# Editing a minibinder against a bacterial NIPSNAP domain-containing protein

Target sequence: MLVEQRTYDIDPGIPLPEFLDNYESLGLPAQKRILEGFLGYFTTEFGTQNQVRHFWAFRDLEDRRRRRAELAADPDWQACIKVVRPMIIRWDNTIMYPTGFSPIRELPVAPTEPLTAFSYGQTP

Starting binder: GSLDKSSFPSEEEYEKIFDIMTDNMGEFGKGMAKAYDKGEDADDVEEKMYEKQKKLLRKNGIDVDAYSREILLNVLDFLS

Predicted starting complex, target first:
Amino acid sequence: MLVEQRTYDIDPGIPLPEFLDNYESLGLPAQKRILEGFLGYFTTEFGTQNQVRHFWAFRDLEDRRRRRAELAADPDWQACIKVVRPMIIRWDNTIMYPTGFSPIRELPVAPTEPLTAFSYGQTP
Amino acid sequence: GSLDKSSFPSEEEYEKIFDIMTDNMGEFGKGMAKAYDKGEDADDVEEKMYEKQKKLLRKNGIDVDAYSREILLNVLDFLS
Repeated sequence: MLVEQRTYDIDPGIPLPEFLDNYESLGLPAQKRILEGFLGYFTTEFGTQNQVRHFWAFRDLEDRRRRRAELAADPDWQACIKVVRPMIIRWDNTIMYPTGFSPIRELPVAPTEPLTAFSYGQTP
Repeated sequence: GSLDKSSFPSEEEYEKIFDIMTDNMGEFGKGMAKAYDKGEDADDVEEKMYEKQKKLLRKNGIDVDAYSREILLNVLDFLS
């Protein structure tokens, strides 16, 4: 299993909720259907402002290539990109592997440990 | 002059490349997806796609030979 992190820096002139609303309504359903391995979509409290980071699990690089090709062919995704691409001023991606202690480390995408467990250092 | 072109596009030319690629990403995606379904080698599929991208960009007045393969492939990777 591998994980792709995608990072987008959003134009400071665009309210971040506007970007998120367009992305969620226009493109996220197609992404979830085609990529399947949705792990999360996050904004920053501290660090780089006007930034989103989202994470997707794949079996391997071949699985990623196939699913990303299918996504590129999807009309709903294409329509989303036409709206949100002008809002993005910088992007990056990173391909990563989960460690043996990650709660999400195997397919199908599910936590290997309950996500409702309390934080580290709390006794049951 | 022509010797002033770098391995990286100007901001204006980069946006033109993105617009051309965005308008055509569906055709490239369908072509790649069909090739993968037939069991074609992933590296061969990527090479064929890259050559098709260069042809499209040349047709639209982009001097693709001034840019690296990595720059042109990063645009498609971002869009998908």

Every structure here is a computed model, and every outcome is predicted from such models rather than measured.

## The target's W91 patch and neighboring helices

Round 1 applies G1S+F78Q to the binder. G1 has no steady partner, while F78 rests against target Y8, R85, I88 and W91. The predicted grip loosens sharply, so the starting design remains the current lead. Binder Q78 keeps W91 and hydrogen-bonds to target D92, but probably cannot fill the space as the ring does.

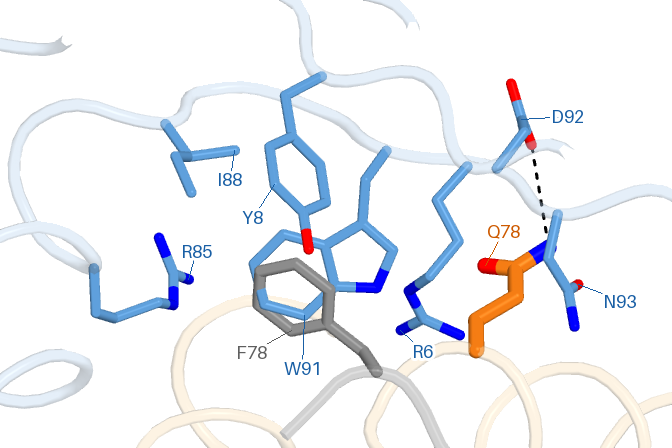
F78Q near target Y8, R85, I88 and W91, with the old side chain gray, the new one orange and target residues blue. These views use one predicted model apiece and draw its polar contacts as dashes; the text follows the consensus of the predictions, so the two can differ.

Round 2 is T22M+A33Q+Y36F. T22 and A33 only graze the target, while Y36 lies against target R65, R66 and A69. The variant is predicted to perform far worse than the current lead. M22 and Q33 meet target I81 and E70, but F36 loses A69. The bulkier residues at 22 and 33 may unseat the helix.

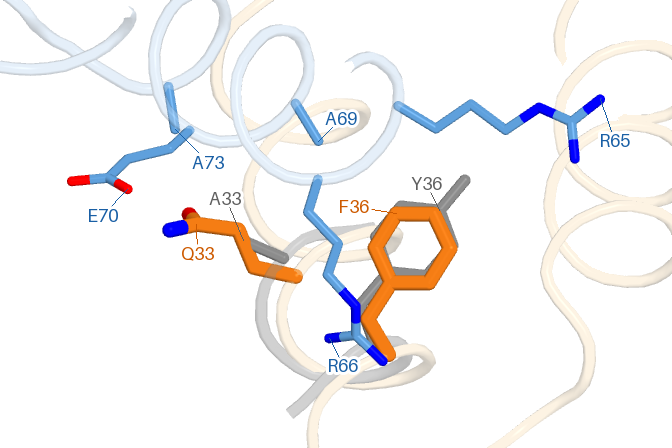
Y36F and A33Q beside target R65, R66, A69 and E70.

Round 3, F18Y+D43K, alters a ring touching target R85 and W91 and an acid salt-bridged to target R65. The edits make predicted binding much worse. No reliable pose emerges, though repulsion between the new lysine and R65 is plausible.

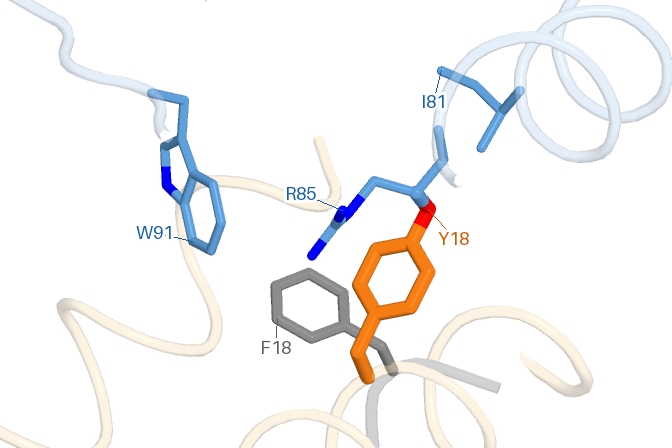
F18Y near target I81, R85 and W91.

Round 4 tries M25R+S80Q. M25 sits against target A72, Q78 and I81, and S80 against target R68 and A72. The modeled grip weakens greatly. The binder cannot be placed with confidence; perhaps long polar side chains fit poorly around A72 and I81.

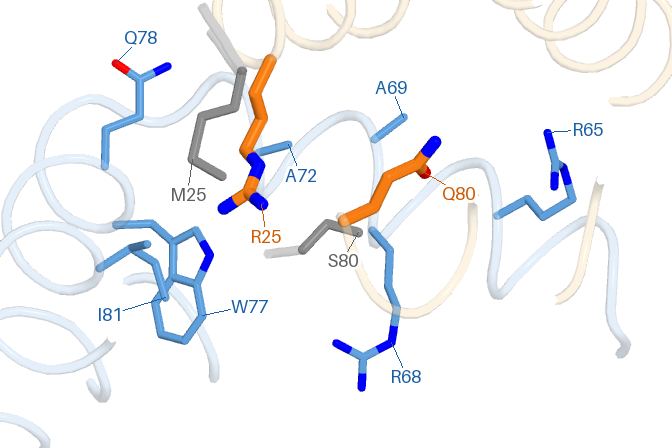
S80Q and M25R near target R68, A72, Q78 and I81.

Round 5 is E15D+A33G+D77I. E15 pairs with target R85, A33 brushes target A69 and E70, and D77 forms salt bridges with target R6 and R64. Predicted performance falls below that of the current lead. D15 keeps its bridge, but I77 can make none, a likely cost. Glycine may also destabilize the helix.

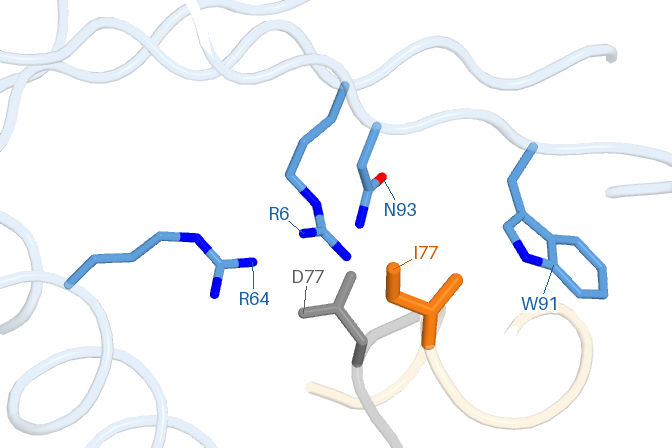
D77I beside target R6, R64, W91 and N93.

Round 6 brings E15I+D19N+D23P. E15 bridges to target R85, D19 has no regular partner, and D23 skims target K82. Computed binding is much worse, and the pose is uncertain. Proline may disrupt the helix, and removing acids probably reduces attraction to this basic surface.

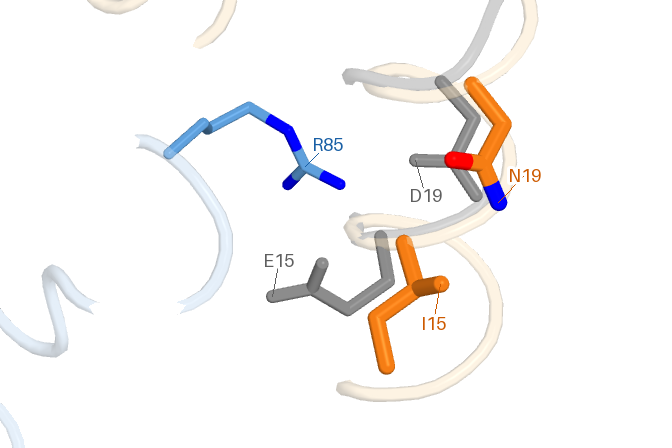
E15I and D19N near target R85, with the variant laid onto the earlier pose.

## The binder's N-terminus and second helix

Round 7 makes G1S+N60E, at two positions with no steady target contact. The predicted grip tightens, and this variant becomes the current lead. Neither new residue engages the target, and binder K30 and D43 lose their contacts with target A73 and R65, so the contacts do not explain the gain.

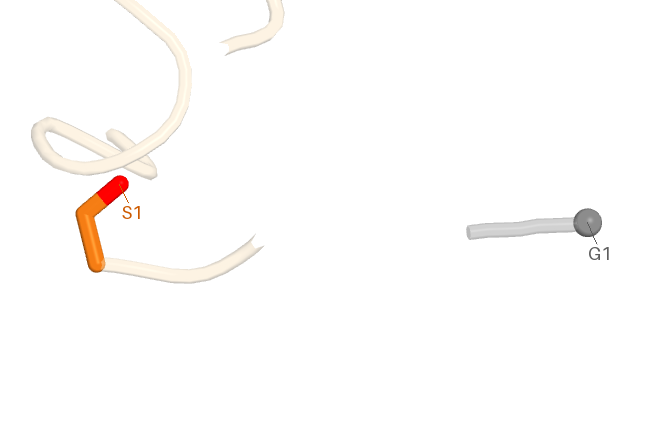
G1S, with the old binder laid onto the new pose and no target residue close enough to draw.

Round 8 adds L3I+A42P. L3 has no consistent partner, while A42 leans on target R65. In the model, the variant performs far worse than the current lead. I3 stays unengaged, and P42 only grazes target E62 and R65. Proline may distort the binder's second helix.

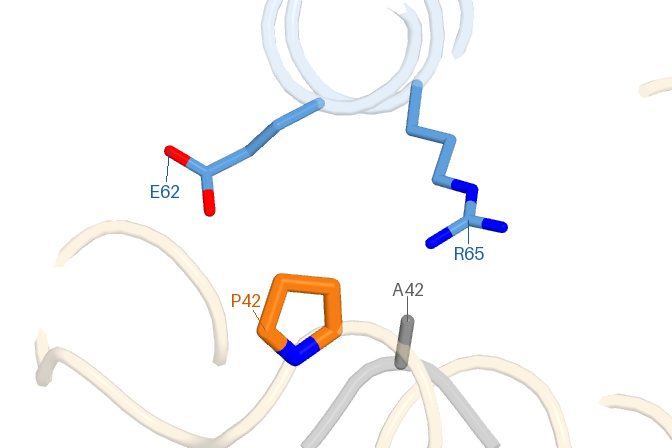
A42P beside target E62 and R65.

## Around target R85 and I88

Round 9 is E15D+F78Q, changing a salt-bridge partner of target R85 and the ring among target Y8, R85, I88 and W91. The pair makes expected binding much worse. D15 preserves the bridge, while binder Q78 turns to target D92, again suggesting that polar contacts cannot replace the ring's packing.

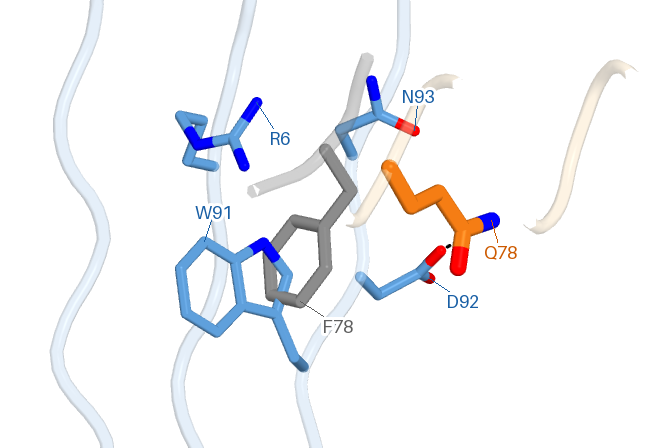
F78Q near target R6, W91 and D92, with the old binder laid onto the new pose.

Round 10, G29I+F78I, replaces the same ring and a glycine lightly touching target A69, A72 and A73. The computed grip loosens drastically. I29 presses on A69, I78 misses target I88, and the pose shifts. Added bulk at 29 may push the helix aside, and isoleucine may be a poor match for the ring's shape.

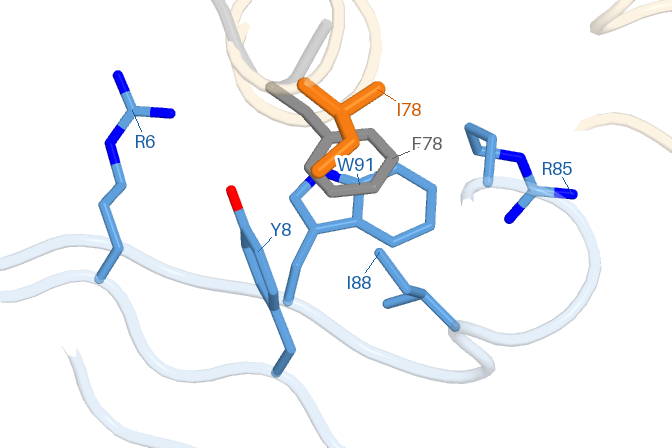
F78I among target Y8, R85, I88 and W91.

Round 11 tests Y14W+F18E+D37E. In the current lead, Y14 grazes target W91, F18 rests on target R85, and D37 bridges to target R66. The variant is predicted to perform better, and all three edits carry forward. E18 both lies against R85 and forms a salt bridge with it, as binder E15 loses its own. W14 and E37 only brush target I88 and R66.

Elsewhere, binder S1 now meets target W91 and makes backbone hydrogen bonds with target N93. Charge matching at R85 and this strand pairing may both help, though no edit is isolated.

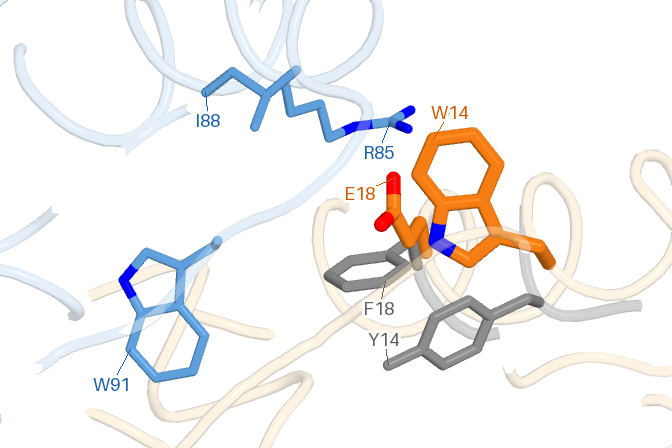
F18E and Y14W near target R85, I88 and W91.

Round 12 is W14Y+E18F+A42P. W14 skims target I88, E18 pairs with target R85, and A42 sits on target R65. Together the edits make modeled binding much worse, leaving no dependable pose. Loss of the acid may contribute, as may the proline shared with round 8.

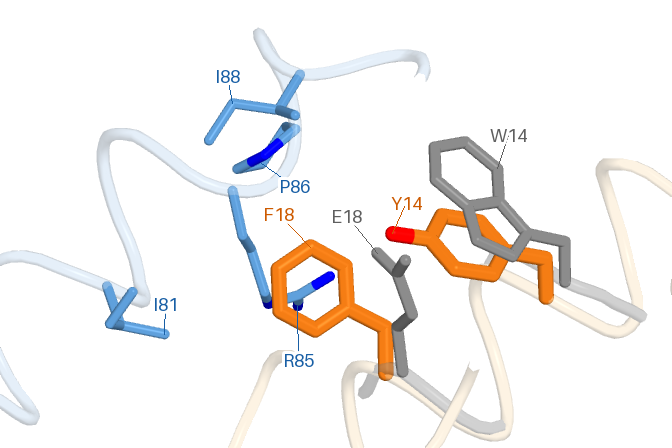
W14Y and E18F near target R85 and I88, with the variant laid onto the earlier pose.

Round 13 combines E11D+E18F+F78Q. E11 has no steady partner, E18 holds target R85, and F78 fills the patch by target Y8 and I88. The expected grip slackens greatly. F18 touches target R85 and W91 but offers no charge, and binder Q78 keeps only W91 among its packing partners. Binder S1, D4 and K5 also lose contacts, so the cost may be spread widely.

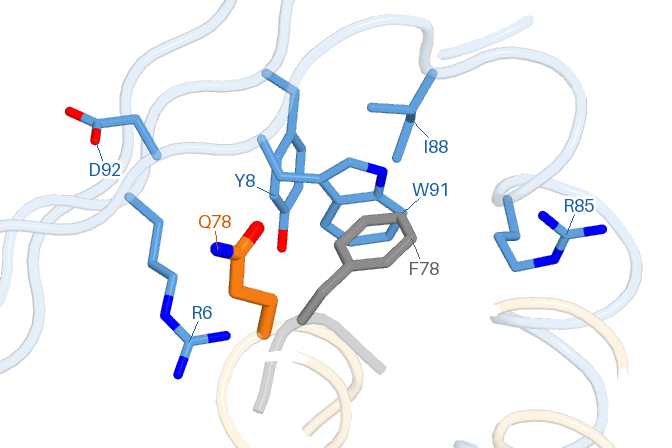
F78Q near target R6, Y8, I88 and W91.

Round 14 tries E15D+E18F+A33I. E15 now lacks a stable contact, E18 bridges to target R85, and A33 grazes target A69 and E70. The variant is computed to perform worse than the current lead. F18 meets target R85 and W91, and I33 meets E70. These contacts apparently fail to offset the lost bridge and the contacts shed by binder S1 and S2.

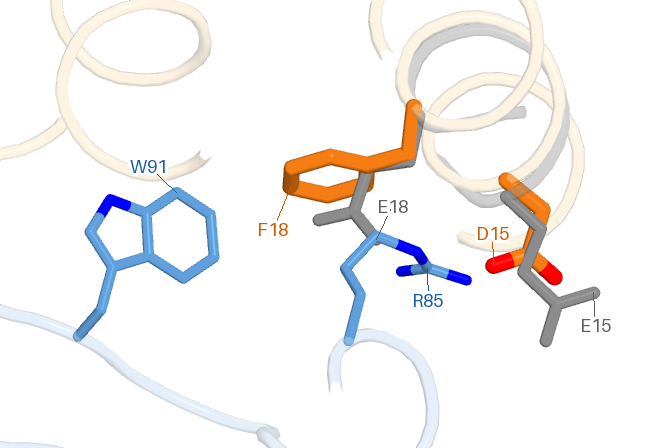
E18F and E15D beside target R85 and W91.

## The target's I89 to N93 strand and its surroundings

Round 15 is L3M+W14V. L3 lies against target W91 and pairs with its backbone, while W14 brushes target I88. The edits make predicted binding much worse. Neither new residue holds a contact, and binder S1 lets go of target W91 and N93. The strand pairing seems to depend on L3, W14 or both.

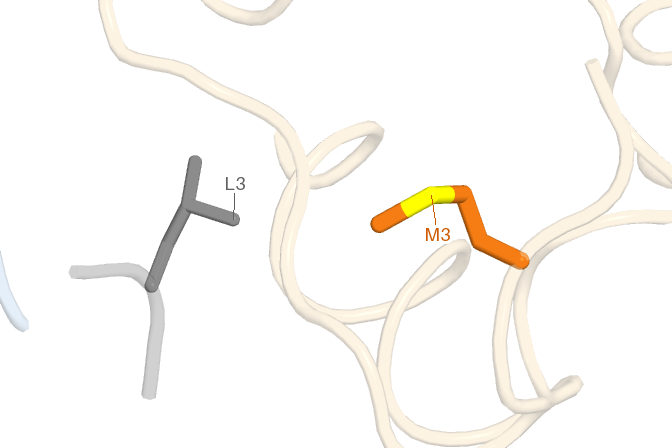
L3M, with the old binder laid onto the new pose and no target residue close enough to draw.

Round 16 makes S2Q+E18R+M25V. S2 touches target D92, E18 pairs with target R85, and M25 spans target A72, Q78 and I81. The modeled grip loosens sharply. Q2 and binder S1 disengage, and the shorter V25 no longer reaches Q78. R18 lies against target R85 and P86, probably replacing attraction with repulsion.

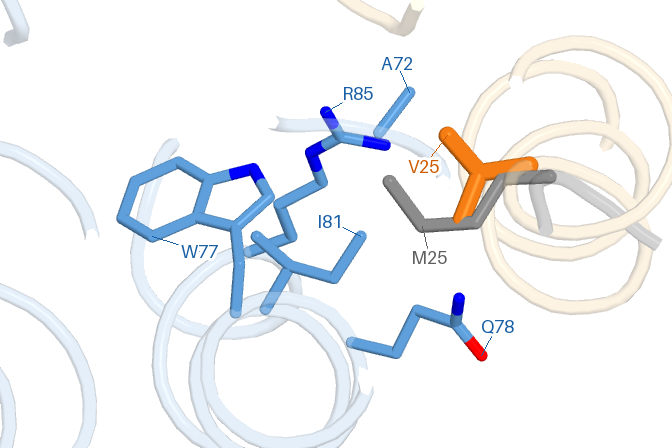
M25V near target A72, Q78 and I81.

Round 17, K38A+F78Q, changes a lysine with no steady contact and the ring against target Y8, R85, I88 and W91. The variant is predicted to perform worse than the current lead. A38 stays unengaged. Binder Q78 retains W91 and the backbone bond to target R6, while binder S1 loses its hold. Reduced packing is again the likely cause.

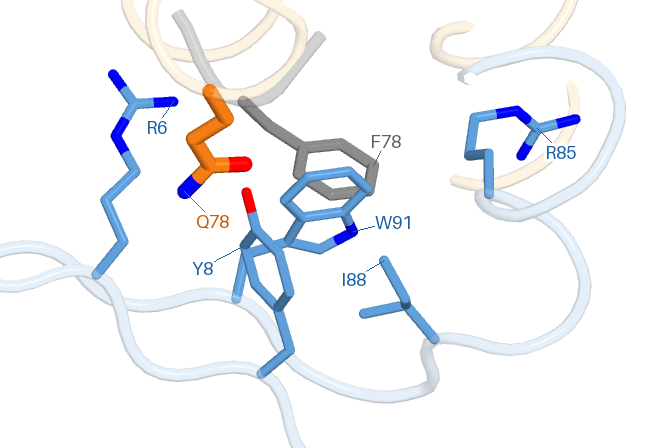
F78Q among target R6, Y8, R85, I88 and W91.

## The whole interface

The best design is the round 11 variant, carrying G1S+Y14W+F18E+D37E+N60E. It is predicted to bind far better than the start, with a confidently modeled interface.

Final binder: SSLDKSSFPSEEEWEKIEDIMTDNMGEFGKGMAKAYEKGEDADDVEEKMYEKQKKLLRKEGIDVDAYSREILLNVLDFLS

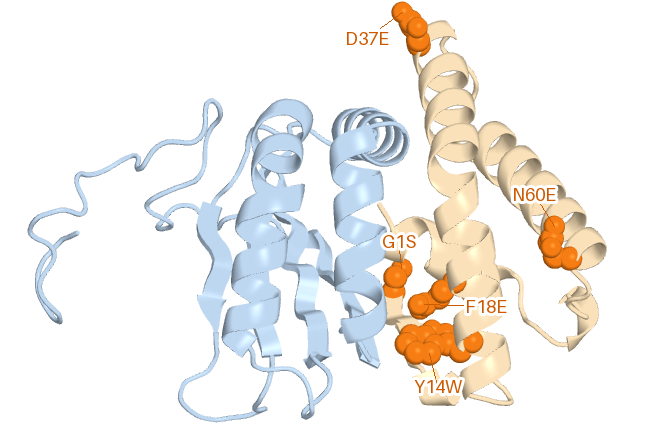
The final complex, with the target pale blue, the binder pale orange and side chains that differ from the start as orange spheres.

The predictions favor phenylalanine at binder position 78, set among target Y8, R85, I88 and W91. Every variant replacing it fares worse, although each carries other edits too. They also favor acids facing the target's arginines: binder E18 and D19 at R85, and binder D77 at R6 and R64. Along the target's helices, the preferred binder has a long nonpolar M25 against A72, Q78 and I81, an aromatic Y36 against R65, R66 and A69, and a small A42 at R65. Its S1, L3 and K5 pair backbone to backbone with target N93, W91 and I89.

Because edits always come in groups, the warnings are inferences. The models disfavor prolines in the binder's helices, positive charges facing target R65 or R85, extra bulk at binder positions 29 and 33, and changes that detach the binder's N-terminal strand, even when they add contacts elsewhere.